Researcher: The target is archaeal ribonuclease P protein component 4.

Target sequence: MARKLRQAKIKRIAAERMQILLNEAFKVYRRDIRLASRYVSLAFEISKRSRVKMPKLLKYVLCRKCGSFLVPGLTMSTRIVSSPHRYVEIRCLNCGNVRRIPLK

Starting minibinder: EEEEEEEFEDDDDDEDIFEALAELAEEEDADLEFTFNPKTGTLKITFTKKGGKFYIEIPDSERFKFFELMVNGLKGELKSLLKAILKKEKKPIR

Predicted starting complex, target first:
Amino acid sequence: MARKLRQAKIKRIAAERMQILLNEAFKVYRRDIRLASRYVSLAFEISKRSRVKMPKLLKYVLCRKCGSFLVPGLTMSTRIVSSPHRYVEIRCLNCGNVRRIPLK
Amino acid sequence: EEEEEEEFEDDDDDEDIFEALAELAEEEDADLEFTFNPKTGTLKITFTKKGGKFYIEIPDSERFKFFELMVNGLKGELKSLLKAILKKEKKPIR
Repeated sequence: MARKLRQAKIKRIAAERMQILLNEAFKVYRRDIRLASRYVSLAFEISKRSRVKMPKLLKYVLCRKCGSFLVPGLTMSTRIVSSPHRYVEIRCLNCGNVRRIPLK
Repeated sequence: EEEEEEEFEDDDDDEDIFEALAELAEEEDADLEFTFNPKTGTLKITFTKKGGKFYIEIPDSERFKFFELMVNGLKGELKSLLKAILKKEKKPIR
């Protein structure tokens, strides 16, 4: 009983912190992209250590290789191709990492 | 019972976030490209098709709603939001 309550509290706090960091990154990225990158990198570290799933949006705006906040046109290139095969191409302009996500 | 399932960082459900946008791209017969307008801070989505290009912007007032819909995987609502914005925007030059 007490162990389950402690785990739930830890996960709730972690989820709150990750969401707060994501929101703050979107508030500051225009004036301080490095600070935004630190926020999303911290959210990723929280997810790993607390074993709480990242918000889905964080997975797309965080370069998992270098930790950069991915902003289309600034730090990343994003394309959604519909034909002949549907996929998303995400390219980090900071480290050059390319991620292709096939779509159904 | 206290399993350590920490390797599940890359959630393959990521495709759900983009599926609504991919469906919109197919309906418009266009490729989509995301950019931010640094002067206004809006998310700009450009549709590129044979008949020309047009774009929409997610204004600051809709920014948190857009992110909330994406994060929660609400692709139906996300698609509806983007279509409503698309109707308000004048079609750009061909």

Modeller: Every structure here, and every gain, loss or tie, is computed rather than measured.

Researcher: In the first trial, how does the binder fare with E9Q, I17V and A30L?

Modeller: It is predicted to bind more weakly than the starting design, which remains our reference. The mutations affect loops and the first helix, but neither design docks convincingly, so contacts offer no explanation.

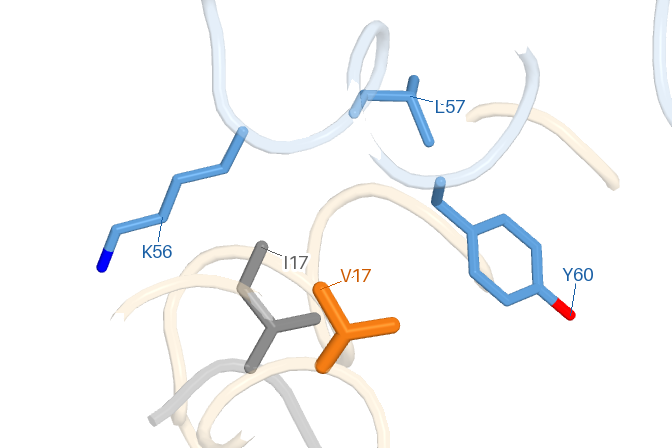
Binder mutation I17V, with the old side chain gray, the new one orange, and target Lys56, Leu57 and Tyr60 blue. In every panel, a dashed line is a polar contact in that particular model; the text follows the consensus of the predictions, so the two can differ.

Researcher: Would D14M with F36W compromise the hold?

Modeller: No, the predicted hold tightens, and this becomes the reference. A defined pose emerges, with binder Met14, in the first helix, against target Tyr60 and Ile101, and binder Trp36, in the first strand, against target Gly73 and Leu74. Methionine plausibly suits its nonpolar neighbours better than aspartate, though either mutation could be responsible.

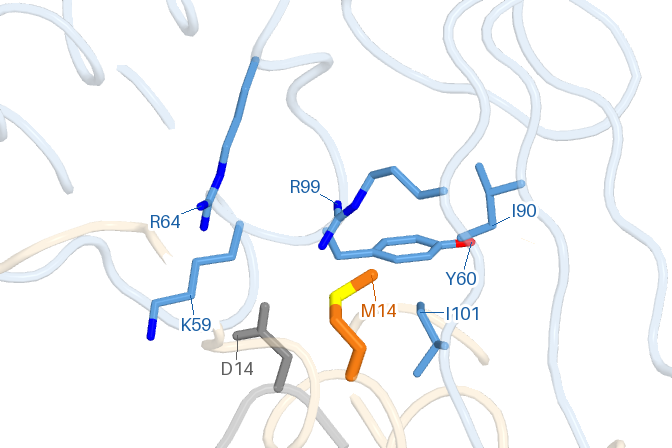
D14M beside target Tyr60 and Ile101.

Researcher: I need something at least as good as the reference. Does F66N with F67M clear that bar?

Modeller: No, it is predicted to fall short. In the binder's second helix, Phe66 touches target Pro72, while Phe67 nestles among target Phe26, Tyr29, Val61, Phe69 and Pro72. The variant has no reliable pose, suggesting this hydrophobic patch needs one or both rings.

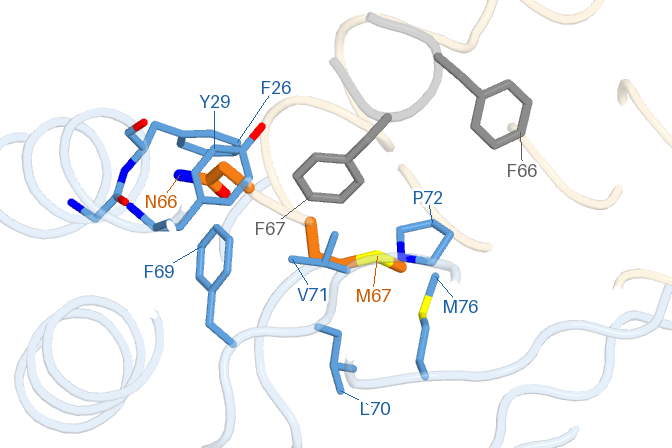
F66N and F67M overlaid on the earlier pose, near target Phe26, Tyr29 and Pro72.

Researcher: Are E7D, E15F and F34W bad news for binding?

Modeller: Yes, very bad in the prediction, with no dependable pose left. Binder Glu7 normally meets target Arg64, and binder Glu15 meets target Leu103 and Lys104. Binder Phe34 pairs backbones with target Thr78 and rests against Ile80. Tryptophan might crowd that strand pairing, but its effect isn't isolated.

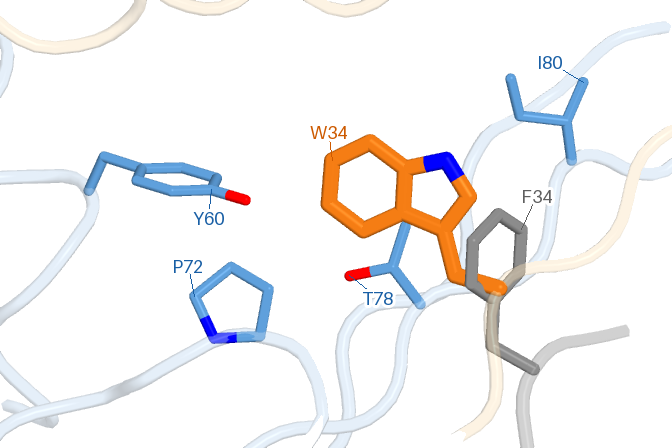
F34W near target Thr78 and Ile80.

Researcher: Does E23N improve affinity?

Modeller: No, predicted affinity drops and the pose becomes uncertain. Glu23, in the binder's first helix, has no persistent target partner, so contacts don't explain this.

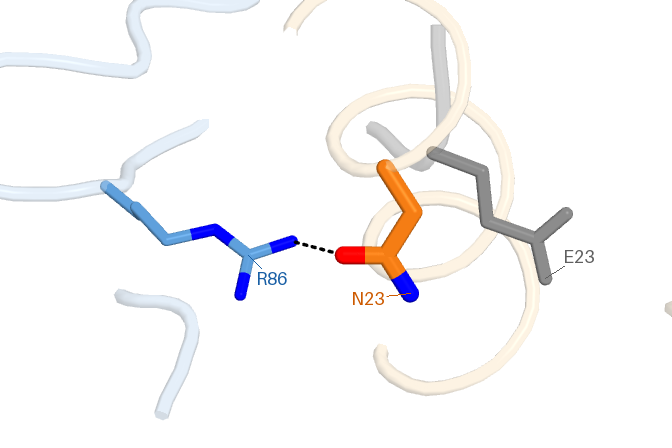
E23N beside target Arg86.

Researcher: How does the D10G variant bind?

Modeller: More weakly than the reference, by prediction. Binder Asp10 forms a salt bridge from its loop to target Lys59, whereas the variant has no clear placement. Losing the charge or loosening the loop could be why.

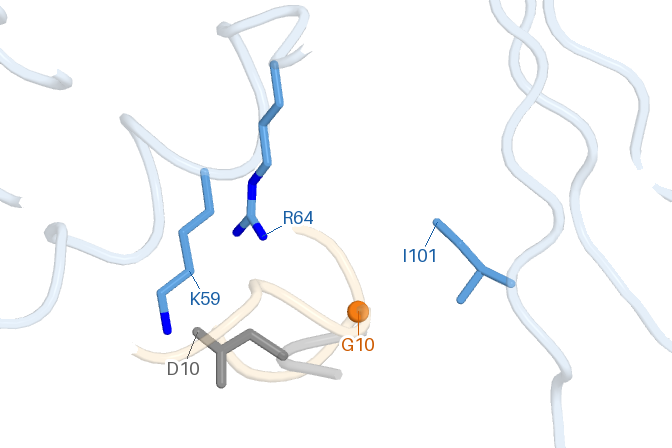
D10G overlaid on the earlier pose, near target Lys59.

Researcher: Would W36R loosen the hold?

Modeller: No, it is expected to tighten, so the mutation is kept. Binder Arg36 touches target Gly73, where tryptophan also reached Leu74. Elsewhere, binder Leu43 and Met70 gain contact with target Pro72, and binder Glu68 hydrogen-bonds to target Tyr29, so the benefit may be indirect.

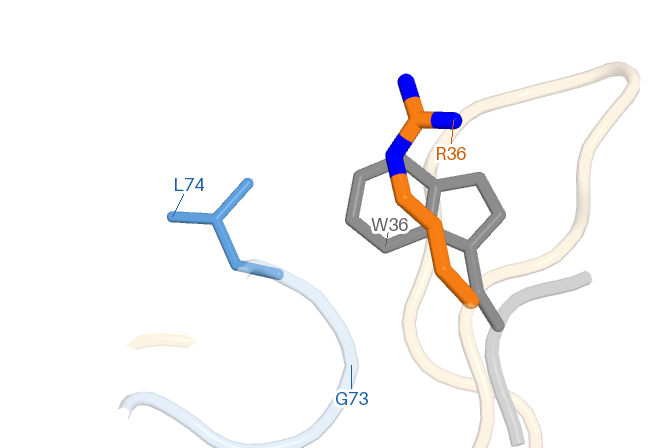
W36R beside target Gly73 and Leu74.

Researcher: Does E19Q with L43F at least match the reference?

Modeller: It surpasses it in predicted binding and replaces it. Binder Glu19 only grazes target Arg86, while glutamine hydrogen-bonds to it and touches target Leu103. In the binder's second strand, the larger Phe43 covers target Gly73 as well as Pro72. The pose also shifts, bringing binder Phe8 onto target Tyr60, Ile101 and Leu103 and separating binder Asp16 from target Lys56, so credit is hard to assign.

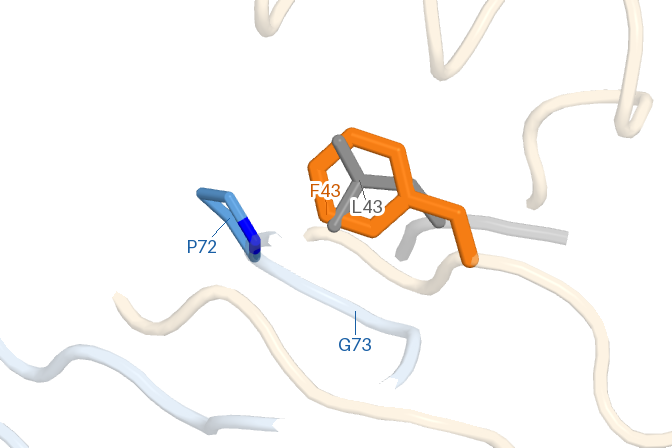
L43F beside target Pro72 and Gly73.

Researcher: Are E15L, F34I and V71Y bad news?

Modeller: Yes, modelled binding weakens. Binder Leu15 settles against target Leu103, which glutamate only brushed, and binder Ile34 keeps the strand pairing but trades target Ile80 for Pro72. Binder Tyr71 keeps target Phe26 but exchanges Leu57 for Val61 and a hydrogen bond to Leu70's backbone. The binder's early loop loses links to target Lys56, Lys59 and Leu103, perhaps outweighing those gains.

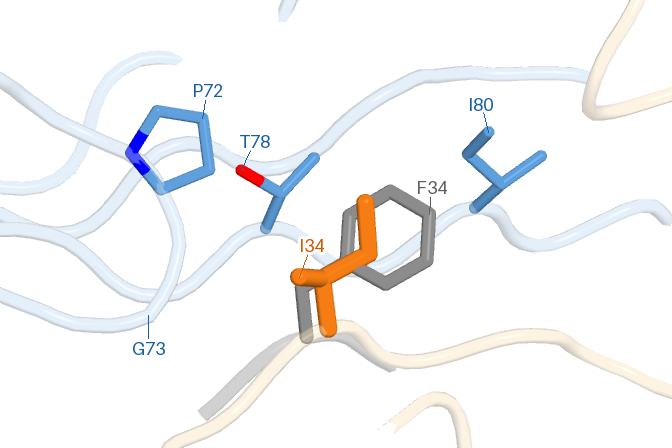
F34I among target Pro72, Thr78 and Ile80.

Researcher: Do E23N, F34I and I58L improve affinity?

Modeller: Yes, computed affinity rises, and all three carry forward. Binder Asn23 hydrogen-bonds to target Arg86, which glutamate scarcely reached. Binder Ile34 again swaps target Ile80 for Pro72, while position 58, in the binder's third strand, has no lasting contact either way. E23N alone hurt earlier, so its effect may depend on context, or its companions may compensate.

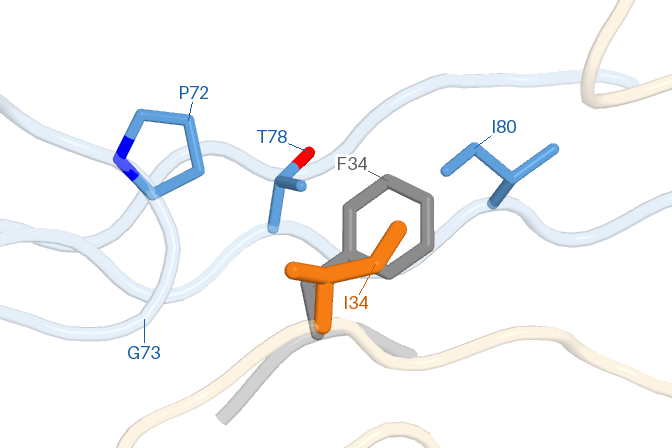
F34I with target Pro72, Gly73, Thr78 and Ile80.

Researcher: How does E33D with V71Y compare?

Modeller: It is predicted to bind far more weakly than the reference. Local contacts hardly change: binder position 33 skims target Ser77 to Arg79, and binder position 71 still meets target Phe26 and Leu57. Binder Phe8 loses its packing, so bulky tyrosine might disturb the wider fit, though this trial can't separate the mutations.

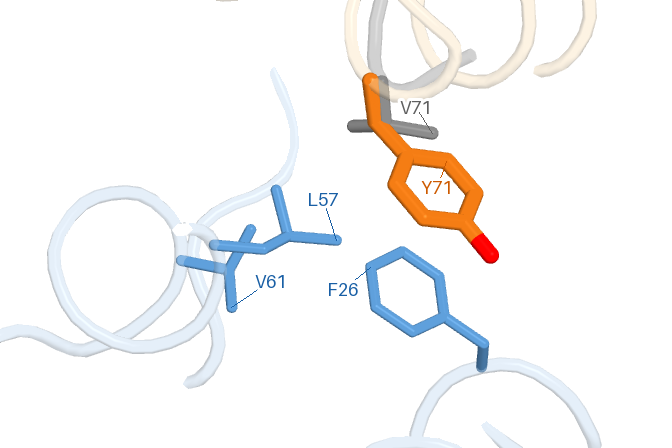
V71Y beside target Phe26, Leu57 and Val61.

Researcher: Would E15L alone compromise the hold?

Modeller: Unlikely; the predicted hold stays about the same, and the reference stands. Binder Glu15 has no stable partner now, and leucine merely brushes target Tyr60, Ile101 and Leu103. Binder Phe8 leaves that patch, perhaps offset by new packing from binder Met14 and Phe18.

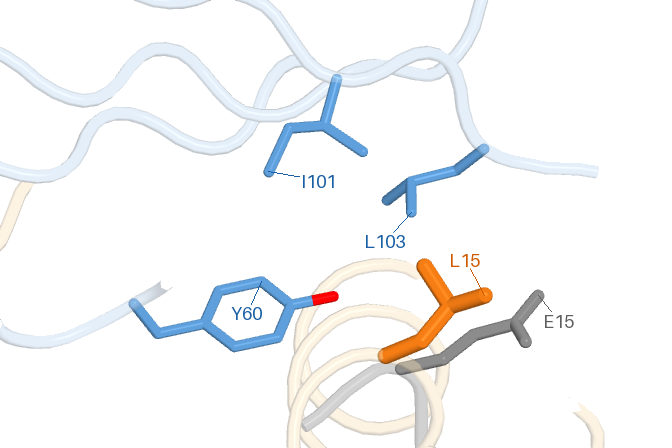
E15L near target Tyr60, Ile101 and Leu103.

Researcher: Do I56V, F64Y and V71Y together meet the reference's standard?

Modeller: No, predicted binding falls short. Binder position 56 stays out of steady contact, binder Tyr64 retains target Tyr29 and Arg30, and binder Tyr71 retains target Phe26 and Leu57. Binder Glu26 loses its salt bridge to target Arg86, which may contribute, and V71Y is again a suspect.

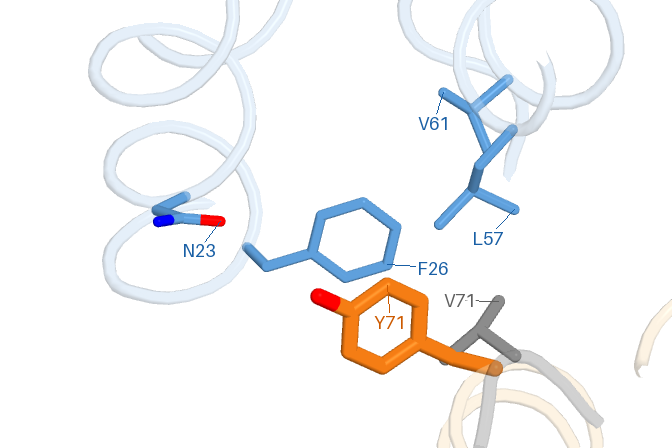
V71Y near target Phe26 and Leu57.

Researcher: Are E5I, F66P and E68D bad news?

Modeller: Yes, predicted binding falls sharply. Binder position 5 remains unengaged, and binder Pro66 still touches target Pro72, though proline may distort the helix. The shorter binder Asp68 loses the hydrogen bond to target Tyr29, the pose shifts, and binder Phe8 disengages.

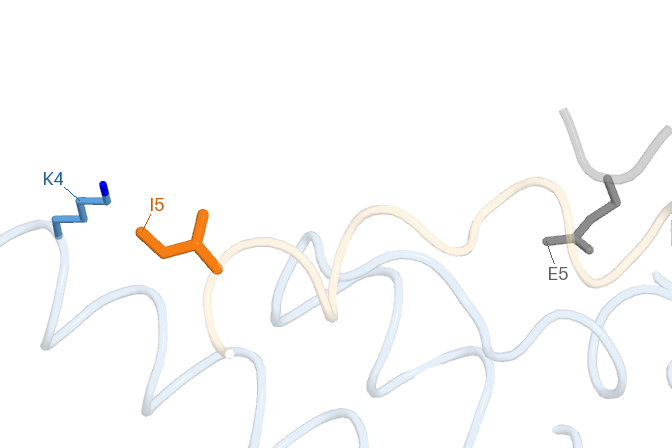
E5I near target Lys4, with the old binder overlaid on the new pose.

Researcher: Does E9G with T35S improve affinity?

Modeller: No, computed affinity is roughly steady, and neither is kept. Binder Gly9 gives up a salt bridge to target Lys59, and binder Ser35 a hydrogen bond to target Ser77. Those links may be dispensable, or offset by binder Phe18 reaching target Leu103.

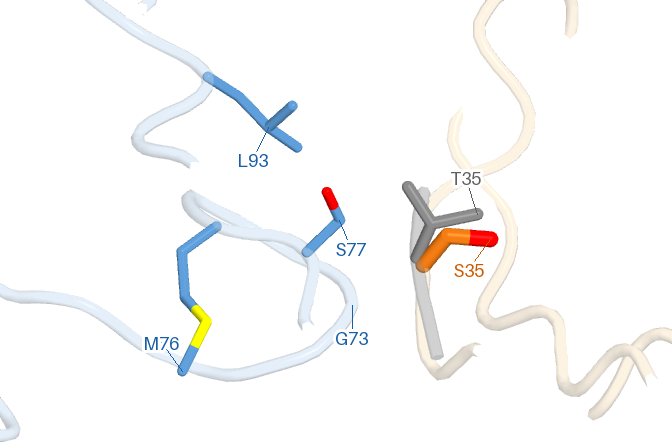
T35S near target Gly73 and Ser77.

Researcher: How does E33D alone compare?

Modeller: It is predicted to bind much as the reference does, and isn't adopted. Either acid only skims target Ser77, Thr78 and Arg79. That points to V71Y, alone or in combination, as the cause of the pair's large loss.

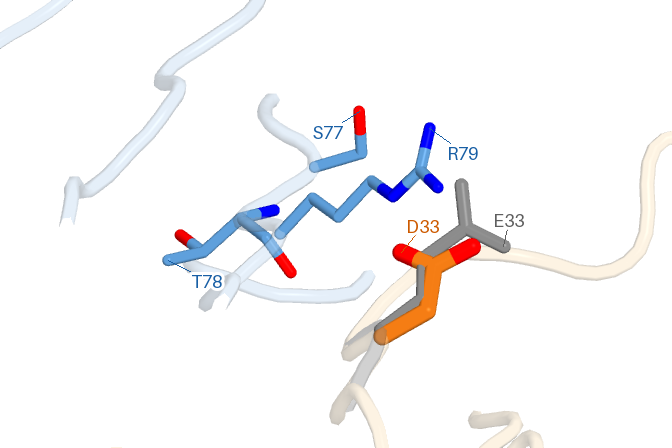
E33D beside target Ser77, Thr78 and Arg79.

Researcher: Which design is best overall?

Modeller: The tenth trial's, predicted to bind far better than the start. It carries D14M, E19Q, E23N, F34I, F36R (by way of tryptophan), L43F and I58L.

Final sequence: EEEEEEEFEDDDDMEDIFQALANLAEEEDADLEITRNPKTGTFKITFTKKGGKFYIELPDSERFKFFELMVNGLKGELKSLLKAILKKEKKPIR

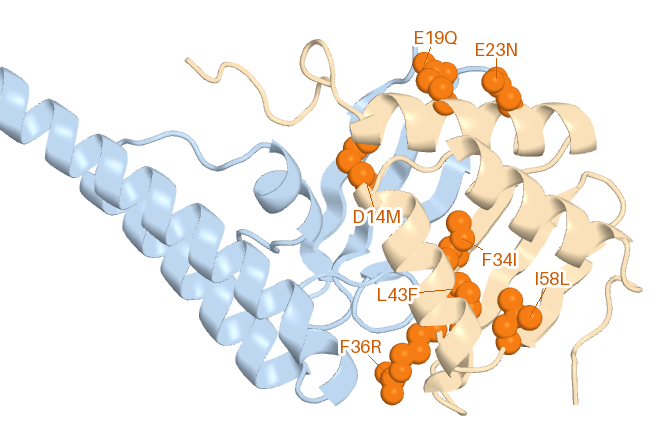
The final complex, with the target pale blue, the binder pale orange and side chains differing from the start as orange spheres.

Researcher: What does this target want from a binder?

Modeller: The predictions favor a hydrophobic helix face, with binder Phe64, Phe66, Phe67 and a compact Val71 covering the target surface around Phe26, Tyr29 and Pro72. They also favor a strand in which nonpolar binder Leu32 and Ile34 pair backbones with target Ile80 and Thr78. Binder Arg36 and aromatic Phe43 cover target Gly73, and nonpolar binder Met14 meets target Tyr60. Polar binder Gln19, Asn23 and Glu26 engage target Arg86.

On the binder, they argue against glycine at 10 and tyrosine at 71. Less certainly, because these mutations came in groups, they discourage tryptophan at 34, proline at 66, shortening Glu68, and removing the rings at 66 and 67.